# Designing a nanobody against a FeoC domain protein

The target is a bacterial transcriptional regulator HTH-type FeoC domain-containing protein.

Target sequence: MILSELRDYLKQQHRLSLLDMANHFDTNADALRGMLSKWVSKGKVKRIDMGASCGTSCCKCDPAMTEIYEWLDNT

Starting nanobody, numbered sequentially along the chain: QVQLQESGGGSVQAGGSLRLSCVASGSISSIDGRDWYRQAPGKQRELVAGISSGGRTFYGDFVKGRFTISRDNAKNTVYLQMDSLKPEDTAVYYCAALVRVGPGPYSLYWGHGTQVTVSS

This is the structural model for those sequences.
């Protein structure tokens, strides 16, 4: 999996769950989390926690579905 | 301790329009963004639209220019204008607030949801 492909996909979609990205690239969620965390620390991406509402409203809520990442253009 | 209240849902015929409203109260100074999500029975909750604190808007792919998010900061309210509605837009629509408490990740705080039903 190529880092530029992850960036471009997240930029295009603007906001994706970790599960969405893991399924799209057929890649381990932990590996993706590692790459995304670097962009979060640099202020390029927000990490968003969907919280207990997702866990209570979804019968098959994968933990990776509750981690959401948003691409930041100029902030 | 953010509270969100949606309104404006209801039933419309295909091709019709609805405007949803979401009023925020409580600890609103911690809100970094406001979003609309929707969830149809048996499906995962999906992003419809969002507006950042800086005013940048973004939309889910399925919107295709049919919906418009806007805000009134004086009233702590965001709106979702939904035009050209299709039966597949039928879902419970949730307002969400993006909140950051401390150095950790952002959290989404959710409203109660408002039902939108589009009949053919």

None of these binders has been made or assayed, so every structure and every effect on binding is a computed prediction.

## CDR1 and CDR2 at target Arg15

The first candidate mutates aspartate 35 to glutamate in CDR1, and it comes out behind the starting design in the prediction. Binder Asp35 forms a salt bridge with target Arg15, whereas the glutamate version cannot be placed reliably on the target. The charge is the same, so the extra methylene group is the likely difficulty. The starting design remains the current lead.

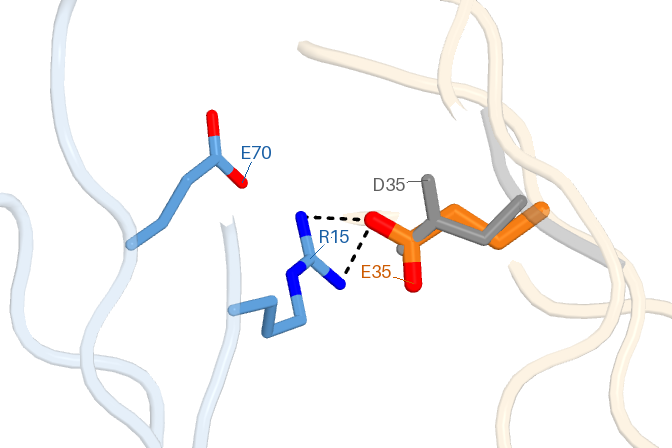
Aspartate 35 to glutamate near target Arg15 and Glu70, with the old side chain in gray, the new one in orange and target residues in blue. Each close-up shows one of several predicted models, with close polar atoms joined by dashes; the description keeps to bonds found in a majority of the models.

Mutating phenylalanine 58 to tyrosine in CDR2 leaves the prediction about level. Either ring rests against target His14 and Arg15. Tyrosine adds a hydrogen bond to Arg15, but the binder's framework Asp61 loses its hydrogen bond to target Gln13. The two changes may offset each other, and Phe58 stays.

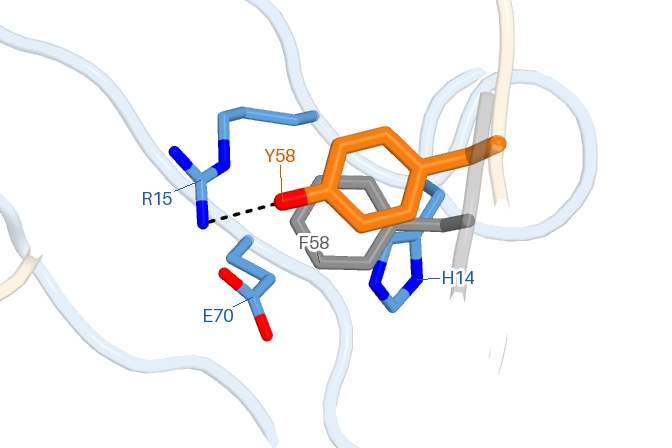
Phenylalanine 58 to tyrosine, with target His14, Arg15 and Glu70.

## CDR3 along the target strand

With leucine 108 to asparagine in CDR3, the candidate falls behind in the prediction. Binder Leu108 lies against target Ile48 while its backbone hydrogen-bonds to that of target Asp49. The mutant has no dependable modelled arrangement. Asparagine is close to leucine in size but polar, which suggests that this position needs a hydrophobic partner for Ile48.

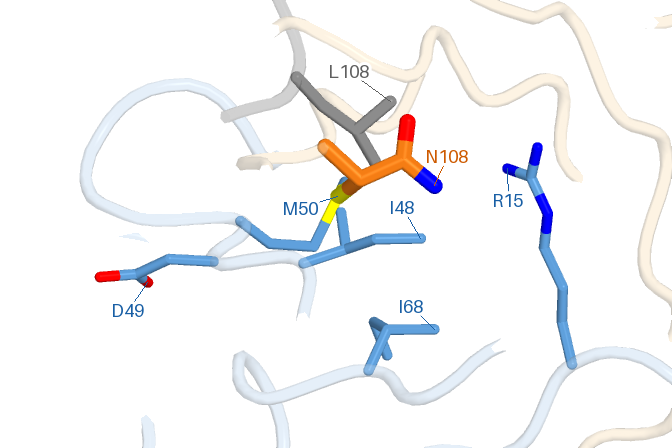
Leucine 108 to asparagine, with target residues including Ile48, Asp49 and Met50.

Nearby, tyrosine 106 to leucine comes out roughly even with the current lead. Binder Tyr106 touches target Lys46 and Ile48 and pairs through its backbone with target Arg47 and Asp49. Leucine gives up the Ile48 contact but preserves the rest, so the backbone pairing probably matters more than the ring. Tyr106 is retained.

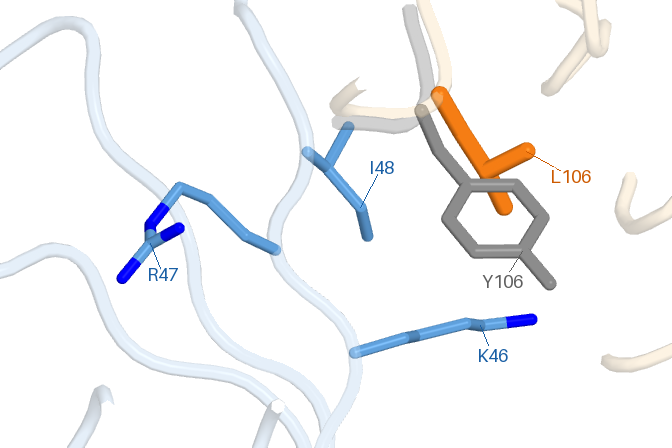
Tyrosine 106 to leucine, with target Lys46, Arg47 and Ile48.

## Around the target's charged side chains

Aspartate 35 to alanine puts the next candidate behind in the prediction. The salt bridge from binder Asp35 to target Arg15 is no longer possible, and the model settles on no trustworthy complex. A methyl group can accept no hydrogen bond, so Arg15 presumably misses a polar partner here.

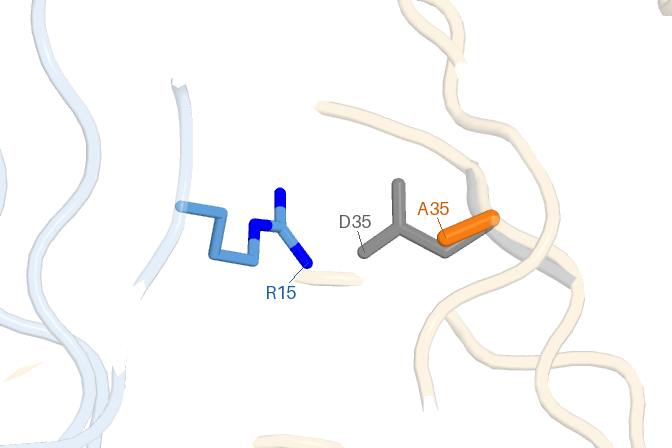
Aspartate 35 to alanine, laid onto the earlier design's pose beside target Arg15.

A candidate carrying leucine 98 to tyrosine in CDR3 also trails the current lead in the prediction. Binder Leu98 sits against target Ile48, but with tyrosine the position of the nanobody becomes uncertain. The large, rigid ring may be more than this space can hold.

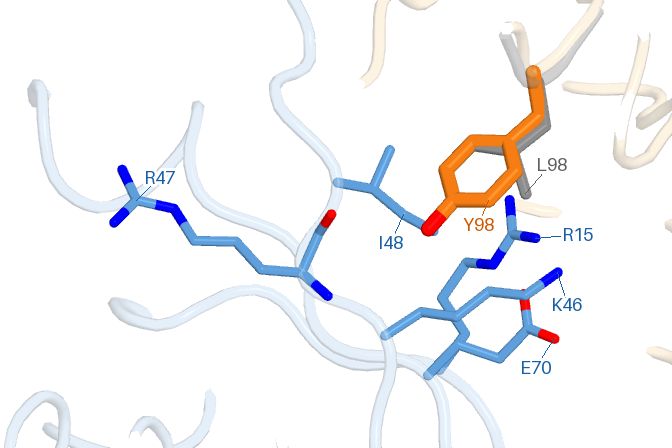
Leucine 98 to tyrosine, laid onto the earlier design's pose near target Arg15, Lys46, Ile48 and Glu70.

When the mutation is phenylalanine 58 to serine, the binder comes out behind in the prediction. The phenyl ring covers target His14 and Arg15, and without it no convincing binding arrangement emerges. Since tyrosine is tolerated, serine probably just offers too little surface to lie against these side chains.

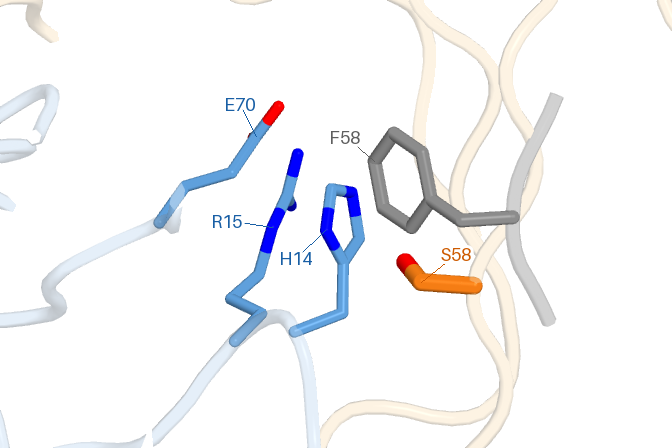
Phenylalanine 58 to serine, with target His14, Arg15 and Glu70.

Arginine 56 to asparagine, in CDR2, makes little difference to the prediction. Binder Arg56 leans on target Asp73 and forms a salt bridge with it, while asparagine makes no lasting contact with the target. Asp73 lies in a loop near the end of the chain, where water may compete well for both charges and make the pair worth little. The current lead is still the starting design.

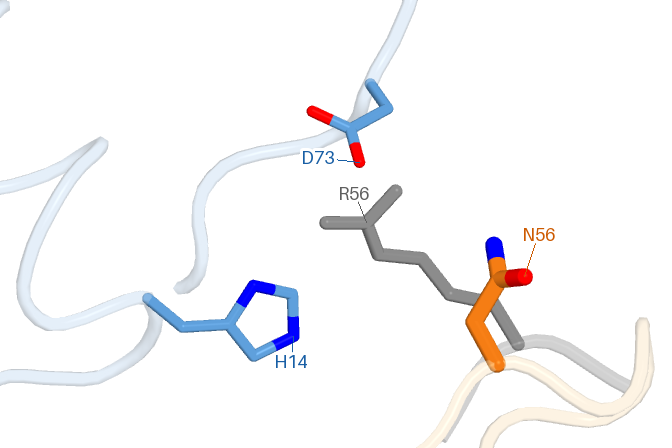
Arginine 56 to asparagine, with target His14 and Asp73.

Serine 107 to arginine, in CDR3, comes out ahead in the prediction. Binder Ser107 only grazes target Asp49, whereas the long, positive arginine forms a salt bridge with it. The neighbouring binder residues 106 and 108 already hold the backbone of Asp49, so its side chain is plausibly a well-positioned partner. Although the hydrogen bond from binder Asp61 to target Gln13 is lost, this candidate becomes the current lead and Arg107 is carried forward.

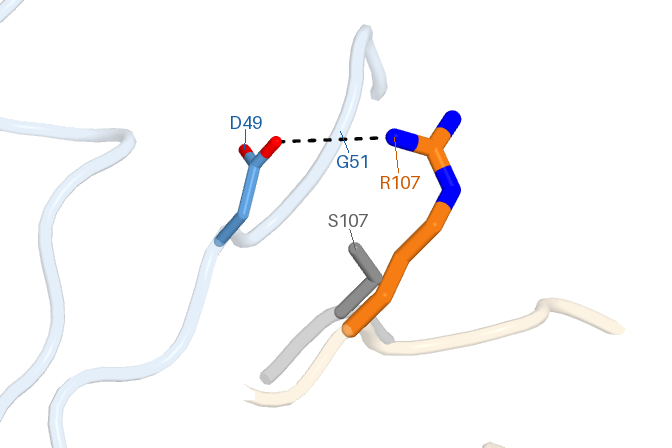
Serine 107 to arginine, with target Asp49 and Gly51.

On this new background, phenylalanine 58 to methionine finishes about level. Methionine keeps the contact with target His14 and exchanges the one with Arg15 for one with target Glu70. Taken with tyrosine and serine, this suggests that the position needs a sizeable, largely nonpolar side chain, which need not be aromatic. The current lead keeps Phe58.

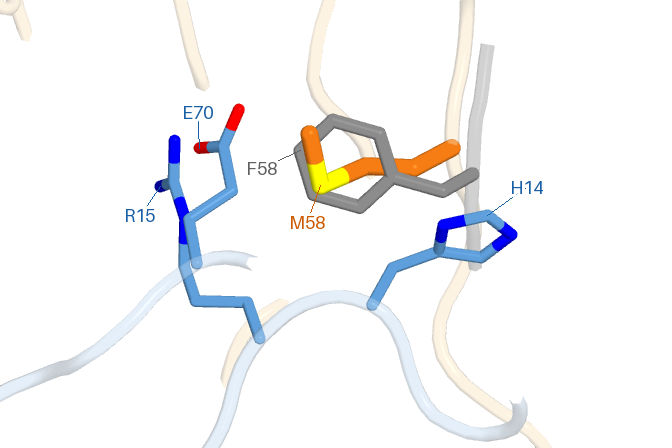
Phenylalanine 58 to methionine, with target His14, Arg15 and Glu70.

Leucine 98 to tyrosine, now combined with Arg107, again lands behind in the prediction. In place of a complex with binder Leu98 against target Ile48, the model gives no well-defined placement. The salt bridge added further along CDR3 apparently cannot make up for the ring.

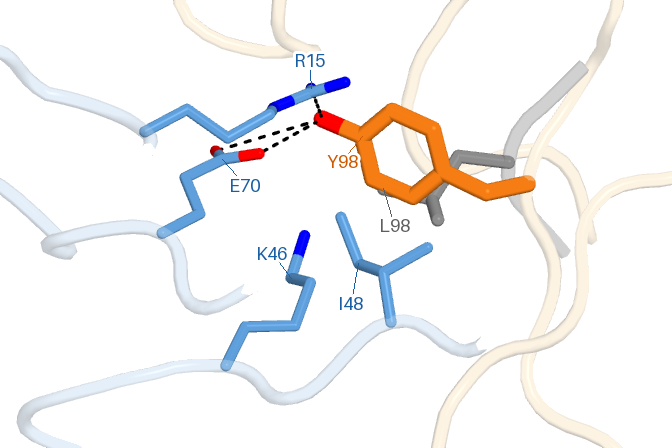
Leucine 98 to tyrosine in the Arg107 design, with target Arg15, Lys46, Ile48 and Glu70.

The prediction places aspartate 35 to glutamine behind the current lead. The binder still reaches target Arg15, but through a neutral hydrogen bond instead of a salt bridge. Lost charge could contribute, yet glutamate keeps the charge and also falls behind. What the two share is extra length, which may be the more important feature.

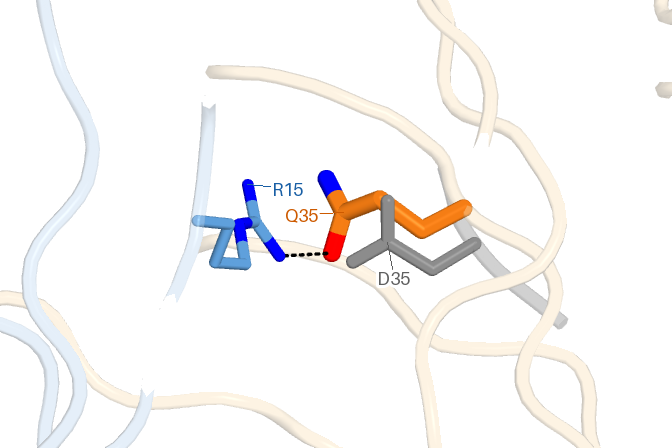
Aspartate 35 to glutamine, with target Arg15.

Leucine 98 to aspartate moves the design ahead in the prediction. The binder trades its hydrophobic contact with target Ile48 for salt bridges to target Arg15 and Lys46, and the new side chain also nestles against Lys46. Elsewhere, binder Phe58 gains contact with target Glu70, and binder Arg45 loses contact with target Met50.

Asp98 does sit close to the like charge of Glu70, but the neighbouring positive charges appear to outweigh that repulsion. A compact acid seems to suit a site where the bulky, neutral tyrosine fares poorly. The current lead now carries Asp98 and Arg107.

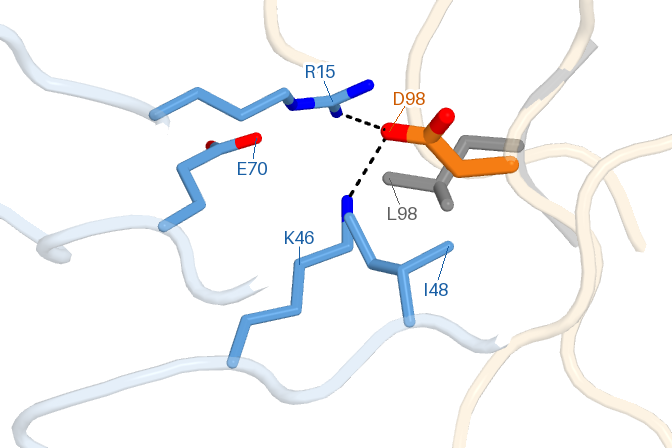
Leucine 98 to aspartate, with target Arg15, Lys46, Ile48 and Glu70.

## The CDR3 tip and the CDR1–CDR2 face

Next comes proline 105 to asparagine in CDR3, which comes out ahead in the prediction. Binder Pro105 rests against target Arg47 and Asp49, whereas asparagine hydrogen-bonds to Arg47. In addition, binder Gly104 gains a backbone hydrogen bond with Arg47, and binder Arg45 recovers its contact with target Met50. Removing the proline ring may free the loop to pair further along the target strand, though this effect cannot be separated from that of the new amide. Asn105 joins the current lead.

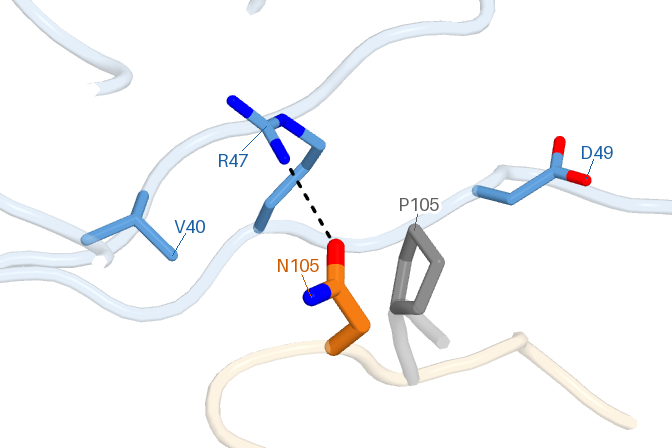
Proline 105 to asparagine, with target Val40, Arg47 and Asp49.

Aspartate 35 to serine leaves the candidate essentially tied with the current lead. A hydrogen bond to target Arg15 replaces the salt bridge. Across all the mutations at this position, the simplest reading is that the side chain should be short and polar: glutamate and glutamine are longer, and alanine cannot hydrogen-bond. However, only serine is tried alongside binder Asp98, which also pairs with Arg15 and may make the charge at 35 dispensable. Asp35 stays.

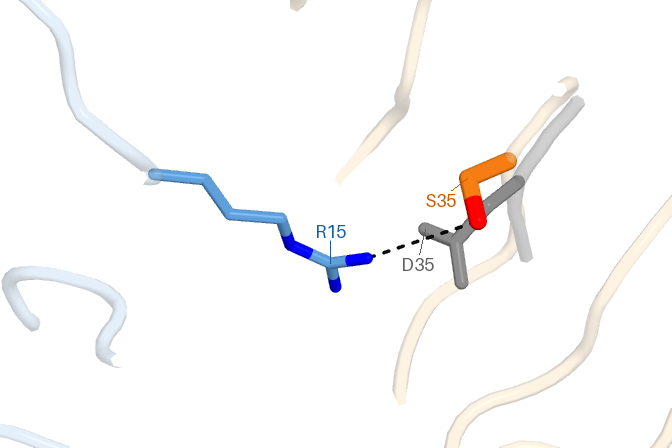
Aspartate 35 to serine, with target Arg15.

Glycine 104 to phenylalanine, in CDR3, sets the binder behind in the prediction. The ring reaches Val40 on a target helix, but the backbone hydrogen bond to target Arg47 disappears. Glycine can adopt backbone angles that are difficult for other residues, and the loop may need that freedom to pair with the strand. The hydrophobic contact does not appear to repay the loss, and Gly104 remains.

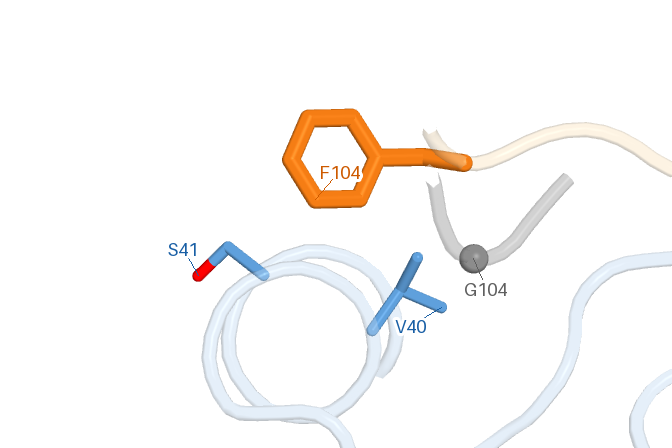
Glycine 104 to phenylalanine, with target Val40 and Ser41.

With serine 52 to threonine in CDR2, the prediction is about unchanged. Binder Ser52 just brushes target Glu70, and threonine brushes both Glu70 and target His14. Such glancing contacts probably contribute little, and the current lead keeps its serine.

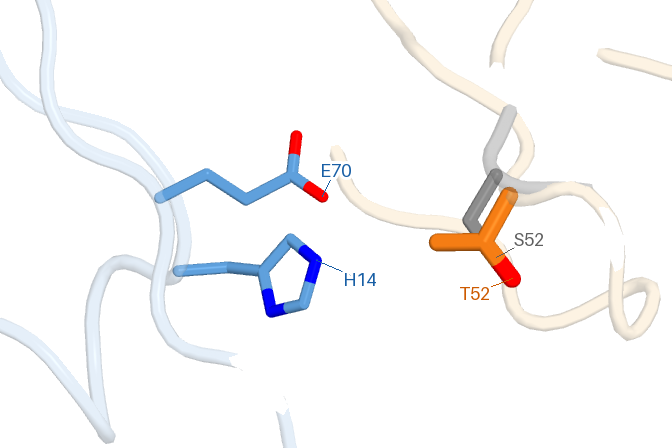
Serine 52 to threonine, with target His14 and Glu70.

## What the target wants from a binder

The best design overall combines serine 107 to arginine, leucine 98 to aspartate and proline 105 to asparagine. It comes out far ahead of the starting design in the prediction, and its interface is modelled with confidence.

Final sequence: QVQLQESGGGSVQAGGSLRLSCVASGSISSIDGRDWYRQAPGKQRELVAGISSGGRTFYGDFVKGRFTISRDNAKNTVYLQMDSLKPEDTAVYYCAADVRVGPGNYRLYWGHGTQVTVSS

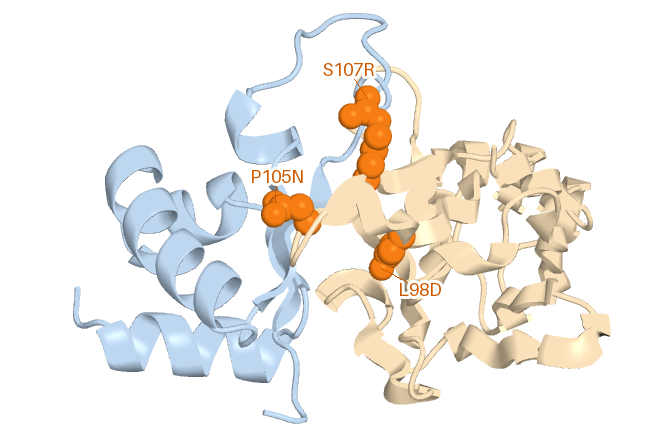
The whole final complex, with the target in pale blue, the binder in pale orange and the side chains that differ from the start as orange spheres.

The predictions favor a CDR3 that pairs its backbone with target Arg47 and Asp49 through binder residues 104, 106 and 108. Along this stretch they favor glycine at 104, asparagine over proline at 105, arginine at 107 to meet Asp49, and a hydrophobic leucine at 108 against target Ile48 and Met50. Position 106 accepts tyrosine or leucine. The binder's framework Tyr37, Arg45 and Trp110 also surround Met50, although no mutation probes their contribution.

Around target Arg15 and Lys46, the predictions favor compact polar partners: aspartate at binder position 98, and aspartate at 35, where serine does about as well once Asp98 is present. Binder Asp32 forms a further, untested salt bridge with Lys46. Position 58 does best with a large side chain against target His14, whether phenylalanine, tyrosine or methionine, while positions 52 and 56 tolerate the mutations tried.

The changes to avoid, according to the predictions, are a longer or nonpolar side chain at binder position 35, a small one at 58, a bulky ring at 98 or 104, and a polar replacement for Leu108.